Designing a nanobody against a Bacteroides acyl carrier protein

A negatively charged aspartate sits among methionine and isoleucine side chains on a helix of the target, an acyl carrier protein from Bacteroides. Our binder is a nanobody that covers this helix and the loop after it. Every structure and outcome here is a computer prediction, untested by experiment.

Target sequence: MKEEKLLKLFGEIFTEVPTNEIVLDAEFKEWEQYSSLTMMILIDKISTEFDVKLKILPLVKAETIGDILELIKG

Starting nanobody: QVQLVETGGGLVQAGGSLRLSCVASGGTSSILNMGWFRQAPGKERDFVAGIVTIVGYTYYQDSVKGRFTISRDNAKNTVYLQMNSLKPEDTAVYYCKALVLSLDEEGLIINVWGRGTLVTVSS

Numbering runs sequentially along each chain, without an antibody scheme. The aspartate is the target's Asp44, met at the start by the binder's Asn33 in CDR1, Tyr59 in CDR2, and Lys97 and Leu99 in CDR3. Further along CDR3, the binder's backbone pairs with that of target Leu54 and Ile56. All changes are made in the binder, and each variant is compared with the incumbent, the best design so far.

Problem. What does Y59D do in CDR2?

Solution. The variant ranks worse. Tyr59 rests on target Ile41 and hydrogen-bonds to Asp44, whereas aspartate gives up both for a salt bridge with target Lys45. The charge pair probably cannot repay the lost nonpolar contact, and it brings a negative charge near Asp44.

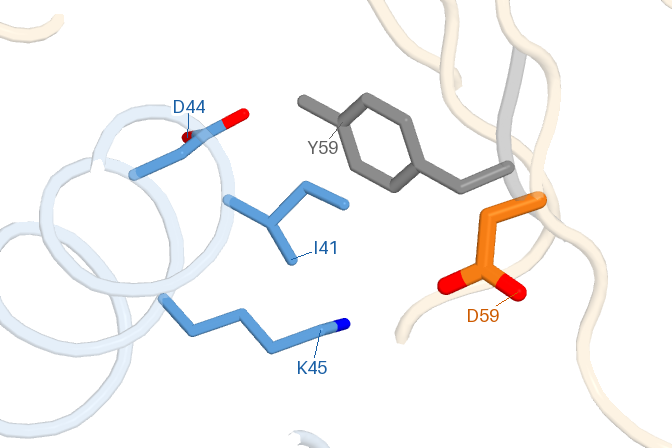
Y59D beside target Ile41, Asp44 and Lys45, with the old side chain gray, the new one orange and target residues blue. These views use one predicted model apiece and draw its polar contacts as dashes; the description keeps to bonds found in a majority of the models.

Problem. How does Y57T, in the same loop, fare?

Solution. Predicted affinity decreases. The tyrosine ring spans target Leu37 and Ile41, but threonine reaches only Leu37, apparently too short to cover this hydrophobic patch.

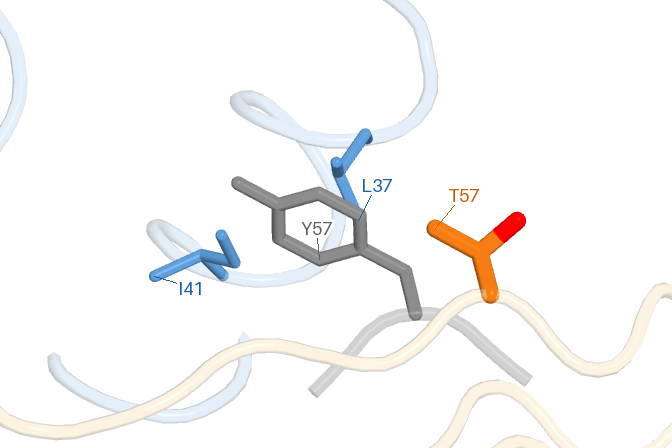
Y57T with target Leu37 and Ile41.

Problem. What happens with L108W in CDR3?

Solution. It ranks better and becomes the incumbent. Leucine touches only target Lys53, while tryptophan lies along Lys53, Leu54 and Lys55, and the binder's Ile110 now meets Lys53 too. Lysines have long hydrocarbon stems, which plausibly offer the broad ring a surface to lie on.

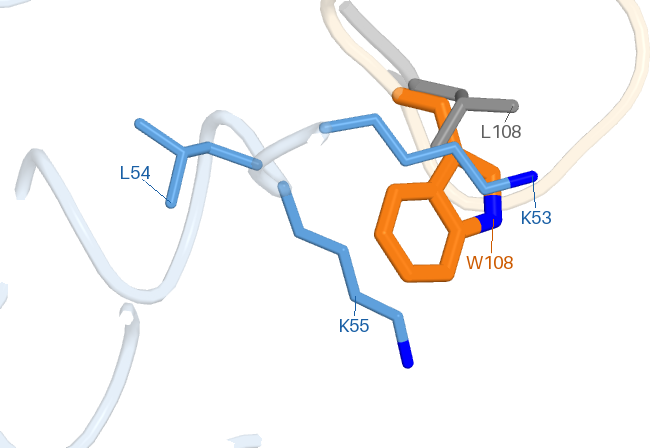
L108W with target Lys53, Leu54 and Lys55.

Problem. What comes of Y57A/Y59K?

Solution. The variant ranks far worse, and no reliable binding arrangement emerges. Both rings that covered target Leu37 and Ile41 are gone, along with the hydrogen bond from Tyr59 to Asp44. That loss is a likely cause, though we cannot divide it between the changes.

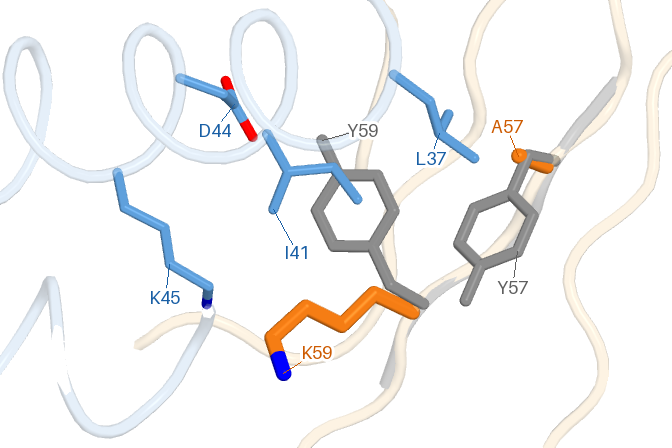
Y57A/Y59K laid onto the earlier design's pose, with target Leu37, Ile41, Asp44 and Lys45.

Problem. Where does L99R/I110V, in CDR3, leave us?

Solution. Predicted affinity decreases sharply, and the nanobody's placement becomes uncertain. In the incumbent, Leu99 nestles against target Ile43 and Asp44, and Ile110 touches Lys53. Arginine could in principle pair with Asp44, but may be too long and polar for this spot. The valine's share is unknown.

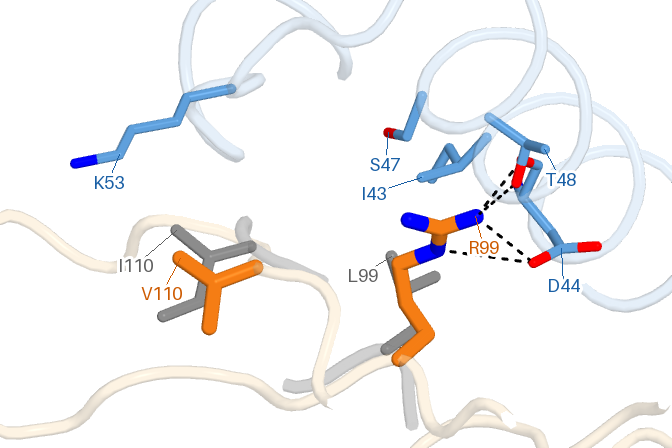
L99R/I110V with target Ile43, Asp44, Ser47, Thr48 and Lys53.

Problem. How does Y57R/I109A compare?

Solution. It ranks far lower. Arg57 keeps target Leu37 but loses Ile41. Ala109 retains the backbone hydrogen bond to Leu54 and the contact with Ile56, but no longer reaches Ile43, and the binder's Leu101 slips off Ile56. Hydrophobic contact thins in both loops, so either change could be responsible.

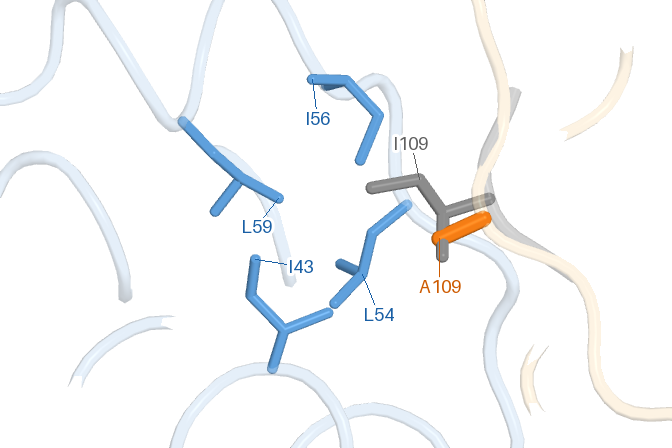
I109A with target Ile43, Leu54, Ile56 and Leu59.

Problem. What does I109T do on its own?

Solution. Predicted affinity decreases. Threonine keeps the backbone pairing with target Leu54, adds another hydrogen bond to that backbone and still touches Ile56, but it loses Ile43. Nonpolar bulk seems to be worth more here than the extra polar bond.

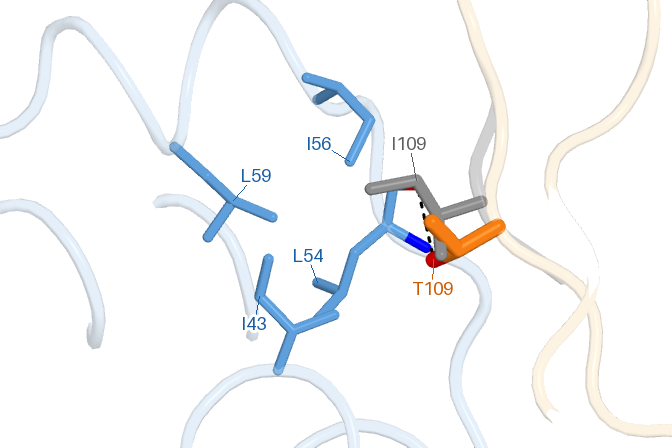
I109T with target Ile43, Leu54, Ile56 and Leu59.

Problem. What is the effect of K97R/L99N?

Solution. This variant ranks worse. Arg97 preserves the salt bridge to target Asp44 but loses lysine's contact with Thr48. Asn99 only grazes Ile43, Asp44 and Ser47, where leucine sat firmly against the first two. The binder's Tyr59 gains packing against Asp44 while Asn33 loses it. The fit around the aspartate looks looser, with neither change isolated.

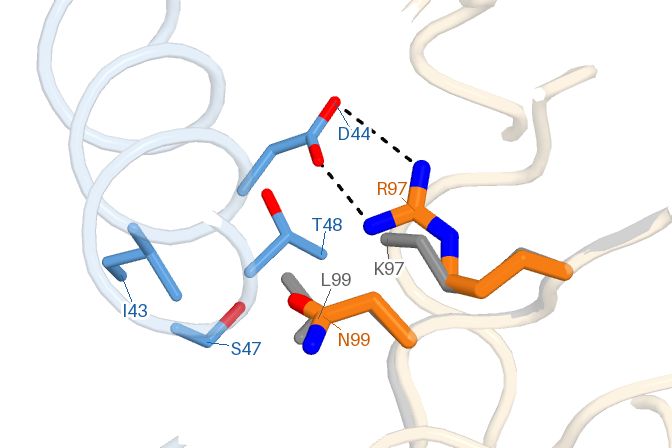
K97R/L99N with target Ile43, Asp44, Ser47 and Thr48.

Problem. What follows from V55F/Y59F in CDR2?

Solution. Predicted affinity increases, and both changes are carried forward. Val55 hardly reaches target Leu37, whereas Phe55 covers Ser36, Leu37 and Met40. Phe59 gives up the hydrogen bond to Asp44 but stays on Ile41 and adds Lys45, while the binder's Asn33 gains a hydrogen bond to Asp44. Wider coverage of the helix may explain the gain, but neither change can claim it alone.

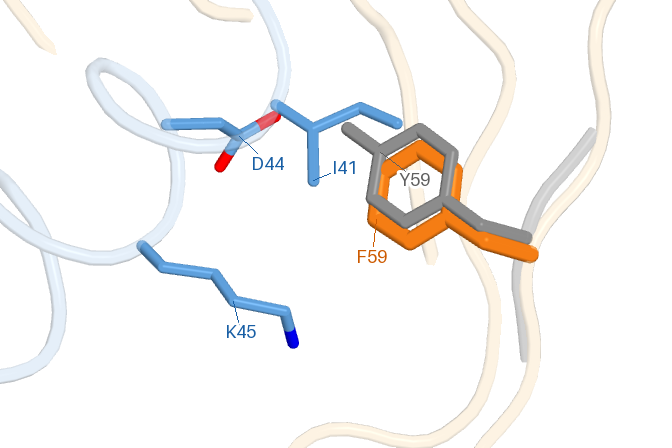
Y59F with target Ile41, Asp44 and Lys45.

Problem. And L101F, in CDR3?

Solution. It ranks lower. Leucine and phenylalanine both touch target Ile56, so the contacts do not explain the difference.

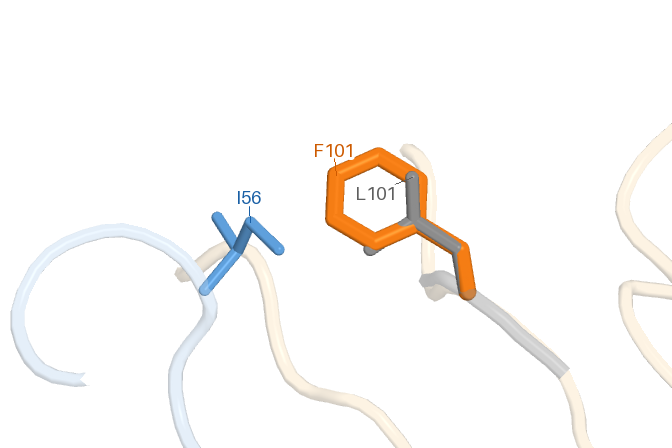
L101F with target Ile56.

Problem. How does W108T/I109F fare?

Solution. The pair ranks higher and becomes the incumbent. Thr108 covers less of the target loop than tryptophan, but stays on Lys53 and hydrogen-bonds to Lys55. Phe109 keeps the backbone bond to Leu54 and extends its side-chain contacts from Ile43 and Ile56 to Leu54 and Leu59. The ring seems to fill a hydrophobic pocket, though this variant cannot separate the two changes.

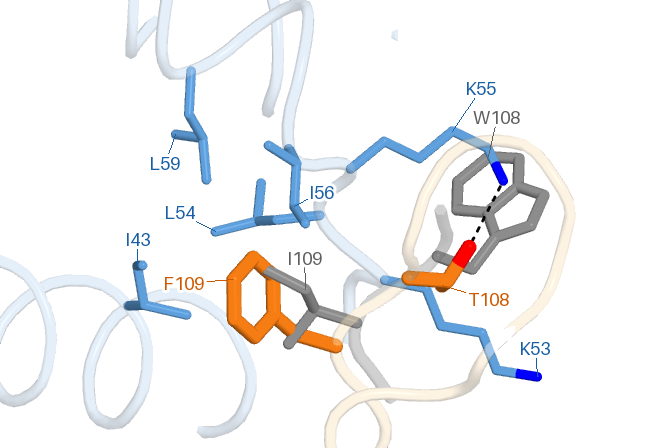
W108T/I109F with target Ile43, Lys53, Leu54, Lys55, Ile56 and Leu59.

Problem. What does N33L/D104E do across CDR1 and CDR3?

Solution. Predicted affinity decreases greatly. Asn33 hydrogen-bonds to target Asp44 and the backbone of Met40; leucine still touches Asp44 but can make neither bond. The binder's Val52, Phe59 and Lys97 also lose contact with Met40, Lys45 and Thr48, respectively. Position 104 has no lasting target contact with either side chain, so N33L is the likelier cause, though it is not tested alone.

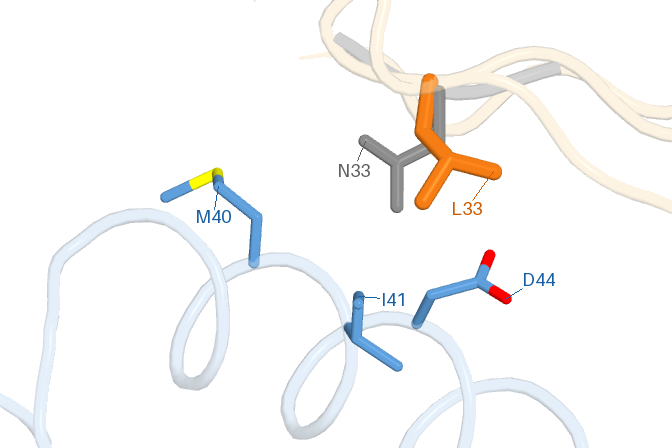
N33L with target Met40, Ile41 and Asp44.

Problem. What about Y57F/E106L?

Solution. The ranking is essentially unchanged, and the incumbent stays. Phe57 covers target Leu37 and Ile41 as tyrosine does, suggesting that the ring matters more than its hydroxyl. Leu106 gives up glutamate's contact with Lys55 and merely brushes Ile56.

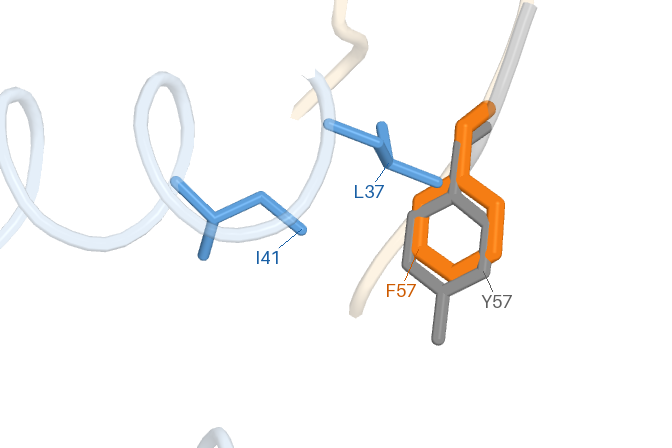
Y57F with target Leu37 and Ile41.

Problem. What does the charge reversal E106K bring?

Solution. Predicted affinity holds about level, so glutamate stays. Lysine leaves target Lys55 and only skims Ile56. The glutamate's salt bridge to Lys55 in the starting design is just a packing contact in the incumbent, and seems to contribute little.

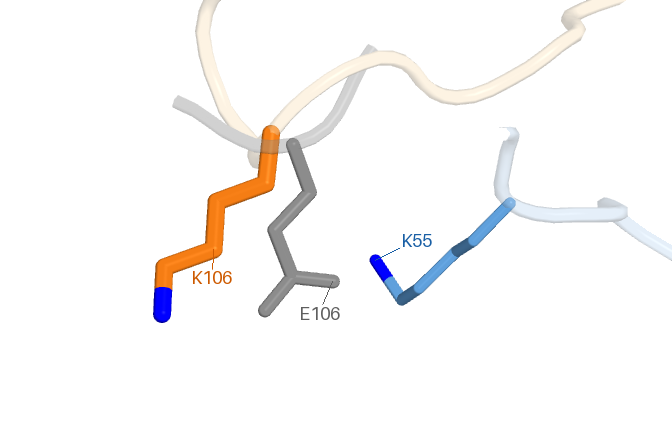
E106K with target Lys55.

Problem. What happens with F109I, which restores the starting residue?

Solution. The variant ranks far worse. Isoleucine keeps the backbone bond to target Leu54 and touches Ile43 and Ile56, but loses the ring's packing against Leu54 and Leu59. Because Thr108 is unchanged, this isolates Phe109 as a major contributor, probably through filling the pocket more completely.

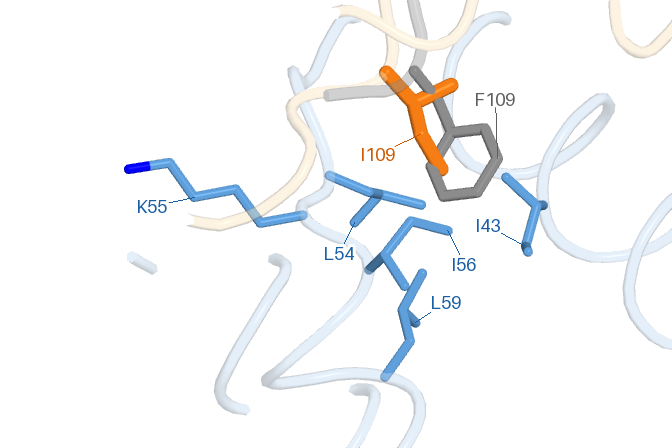
F109I with target Ile43, Leu54, Lys55, Ile56 and Leu59.

Problem. How does E106R compare?

Solution. It ranks about the same and is not kept. Arginine loses target Lys55 and finds no consistent partner. Alongside the leucine and lysine results, this suggests a tolerant position at the edge of the interface.

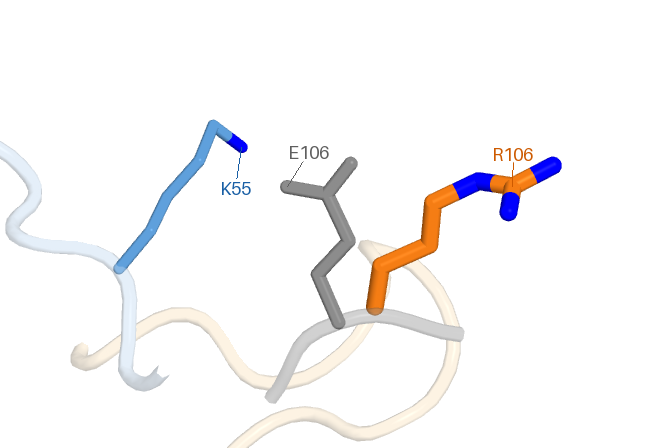
E106R with target Lys55.

Problem. What is the effect of L99A?

Solution. Predicted affinity decreases steeply, and the complex can no longer be modelled with confidence. Leu99 lies against target Asp44, and this single change shows that its side chain matters. Alanine presumably leaves a gap at the centre of the interface. The arginine and asparagine variants, though each carries a second change, also fit a need for nonpolar bulk here.

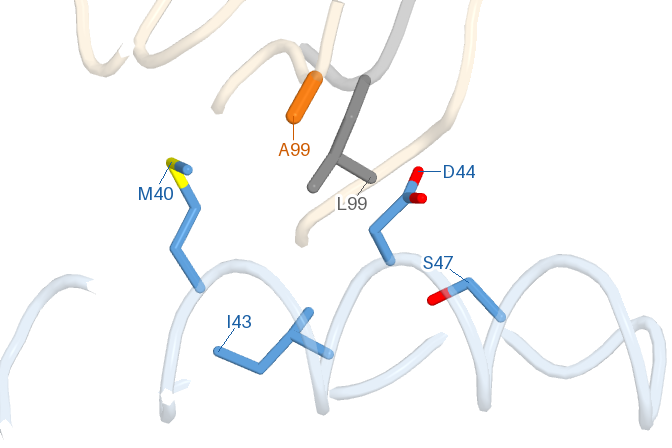
L99A with target Met40, Ile43, Asp44 and Ser47.

The best design overall is the one reached with W108T/I109F, and it differs from the start by V55F/Y59F/L108T/I109F. It ranks far better than the start, with a confidently predicted interface.

Final nanobody: QVQLVETGGGLVQAGGSLRLSCVASGGTSSILNMGWFRQAPGKERDFVAGIVTIFGYTFYQDSVKGRFTISRDNAKNTVYLQMNSLKPEDTAVYYCKALVLSLDEEGTFINVWGRGTLVTVSS

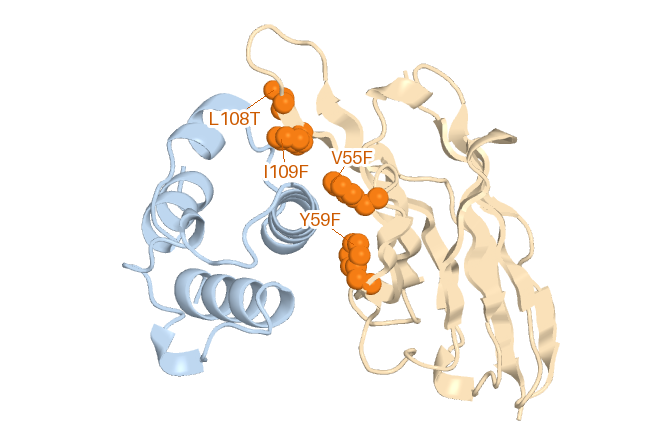
The whole final complex, with the target pale blue, the binder pale orange and side chains that differ from the start as orange spheres.

What does this target want from a binder? The predictions favor polar partners for target Asp44, with hydrophobic cover on either side. The binder's Asn33 supplies hydrogen bonds and Lys97 a salt bridge, while Leu99 provides nonpolar bulk beside them. On one side, aromatic rings at binder positions 55, 57 and 59 cover target Leu37, Met40 and Ile41, with either tyrosine or phenylalanine appearing acceptable at 57. On the other, Phe109 fills the pocket formed by target Ile43, Leu54, Ile56 and Leu59, next to the backbone pairing of binder positions 107 and 109 with the target loop. Leucine is preferred to phenylalanine at 101, both tryptophan and threonine appear in improved designs at 108, and 106 accepts either charge.

The predictions argue against small or charged side chains at 57 and 59, against shrinking 99 or 109 or making them polar, and probably against removing the hydrogen bonds at 33. In these variants, a new salt bridge or hydrogen bond on its own does not make up for lost hydrophobic contact.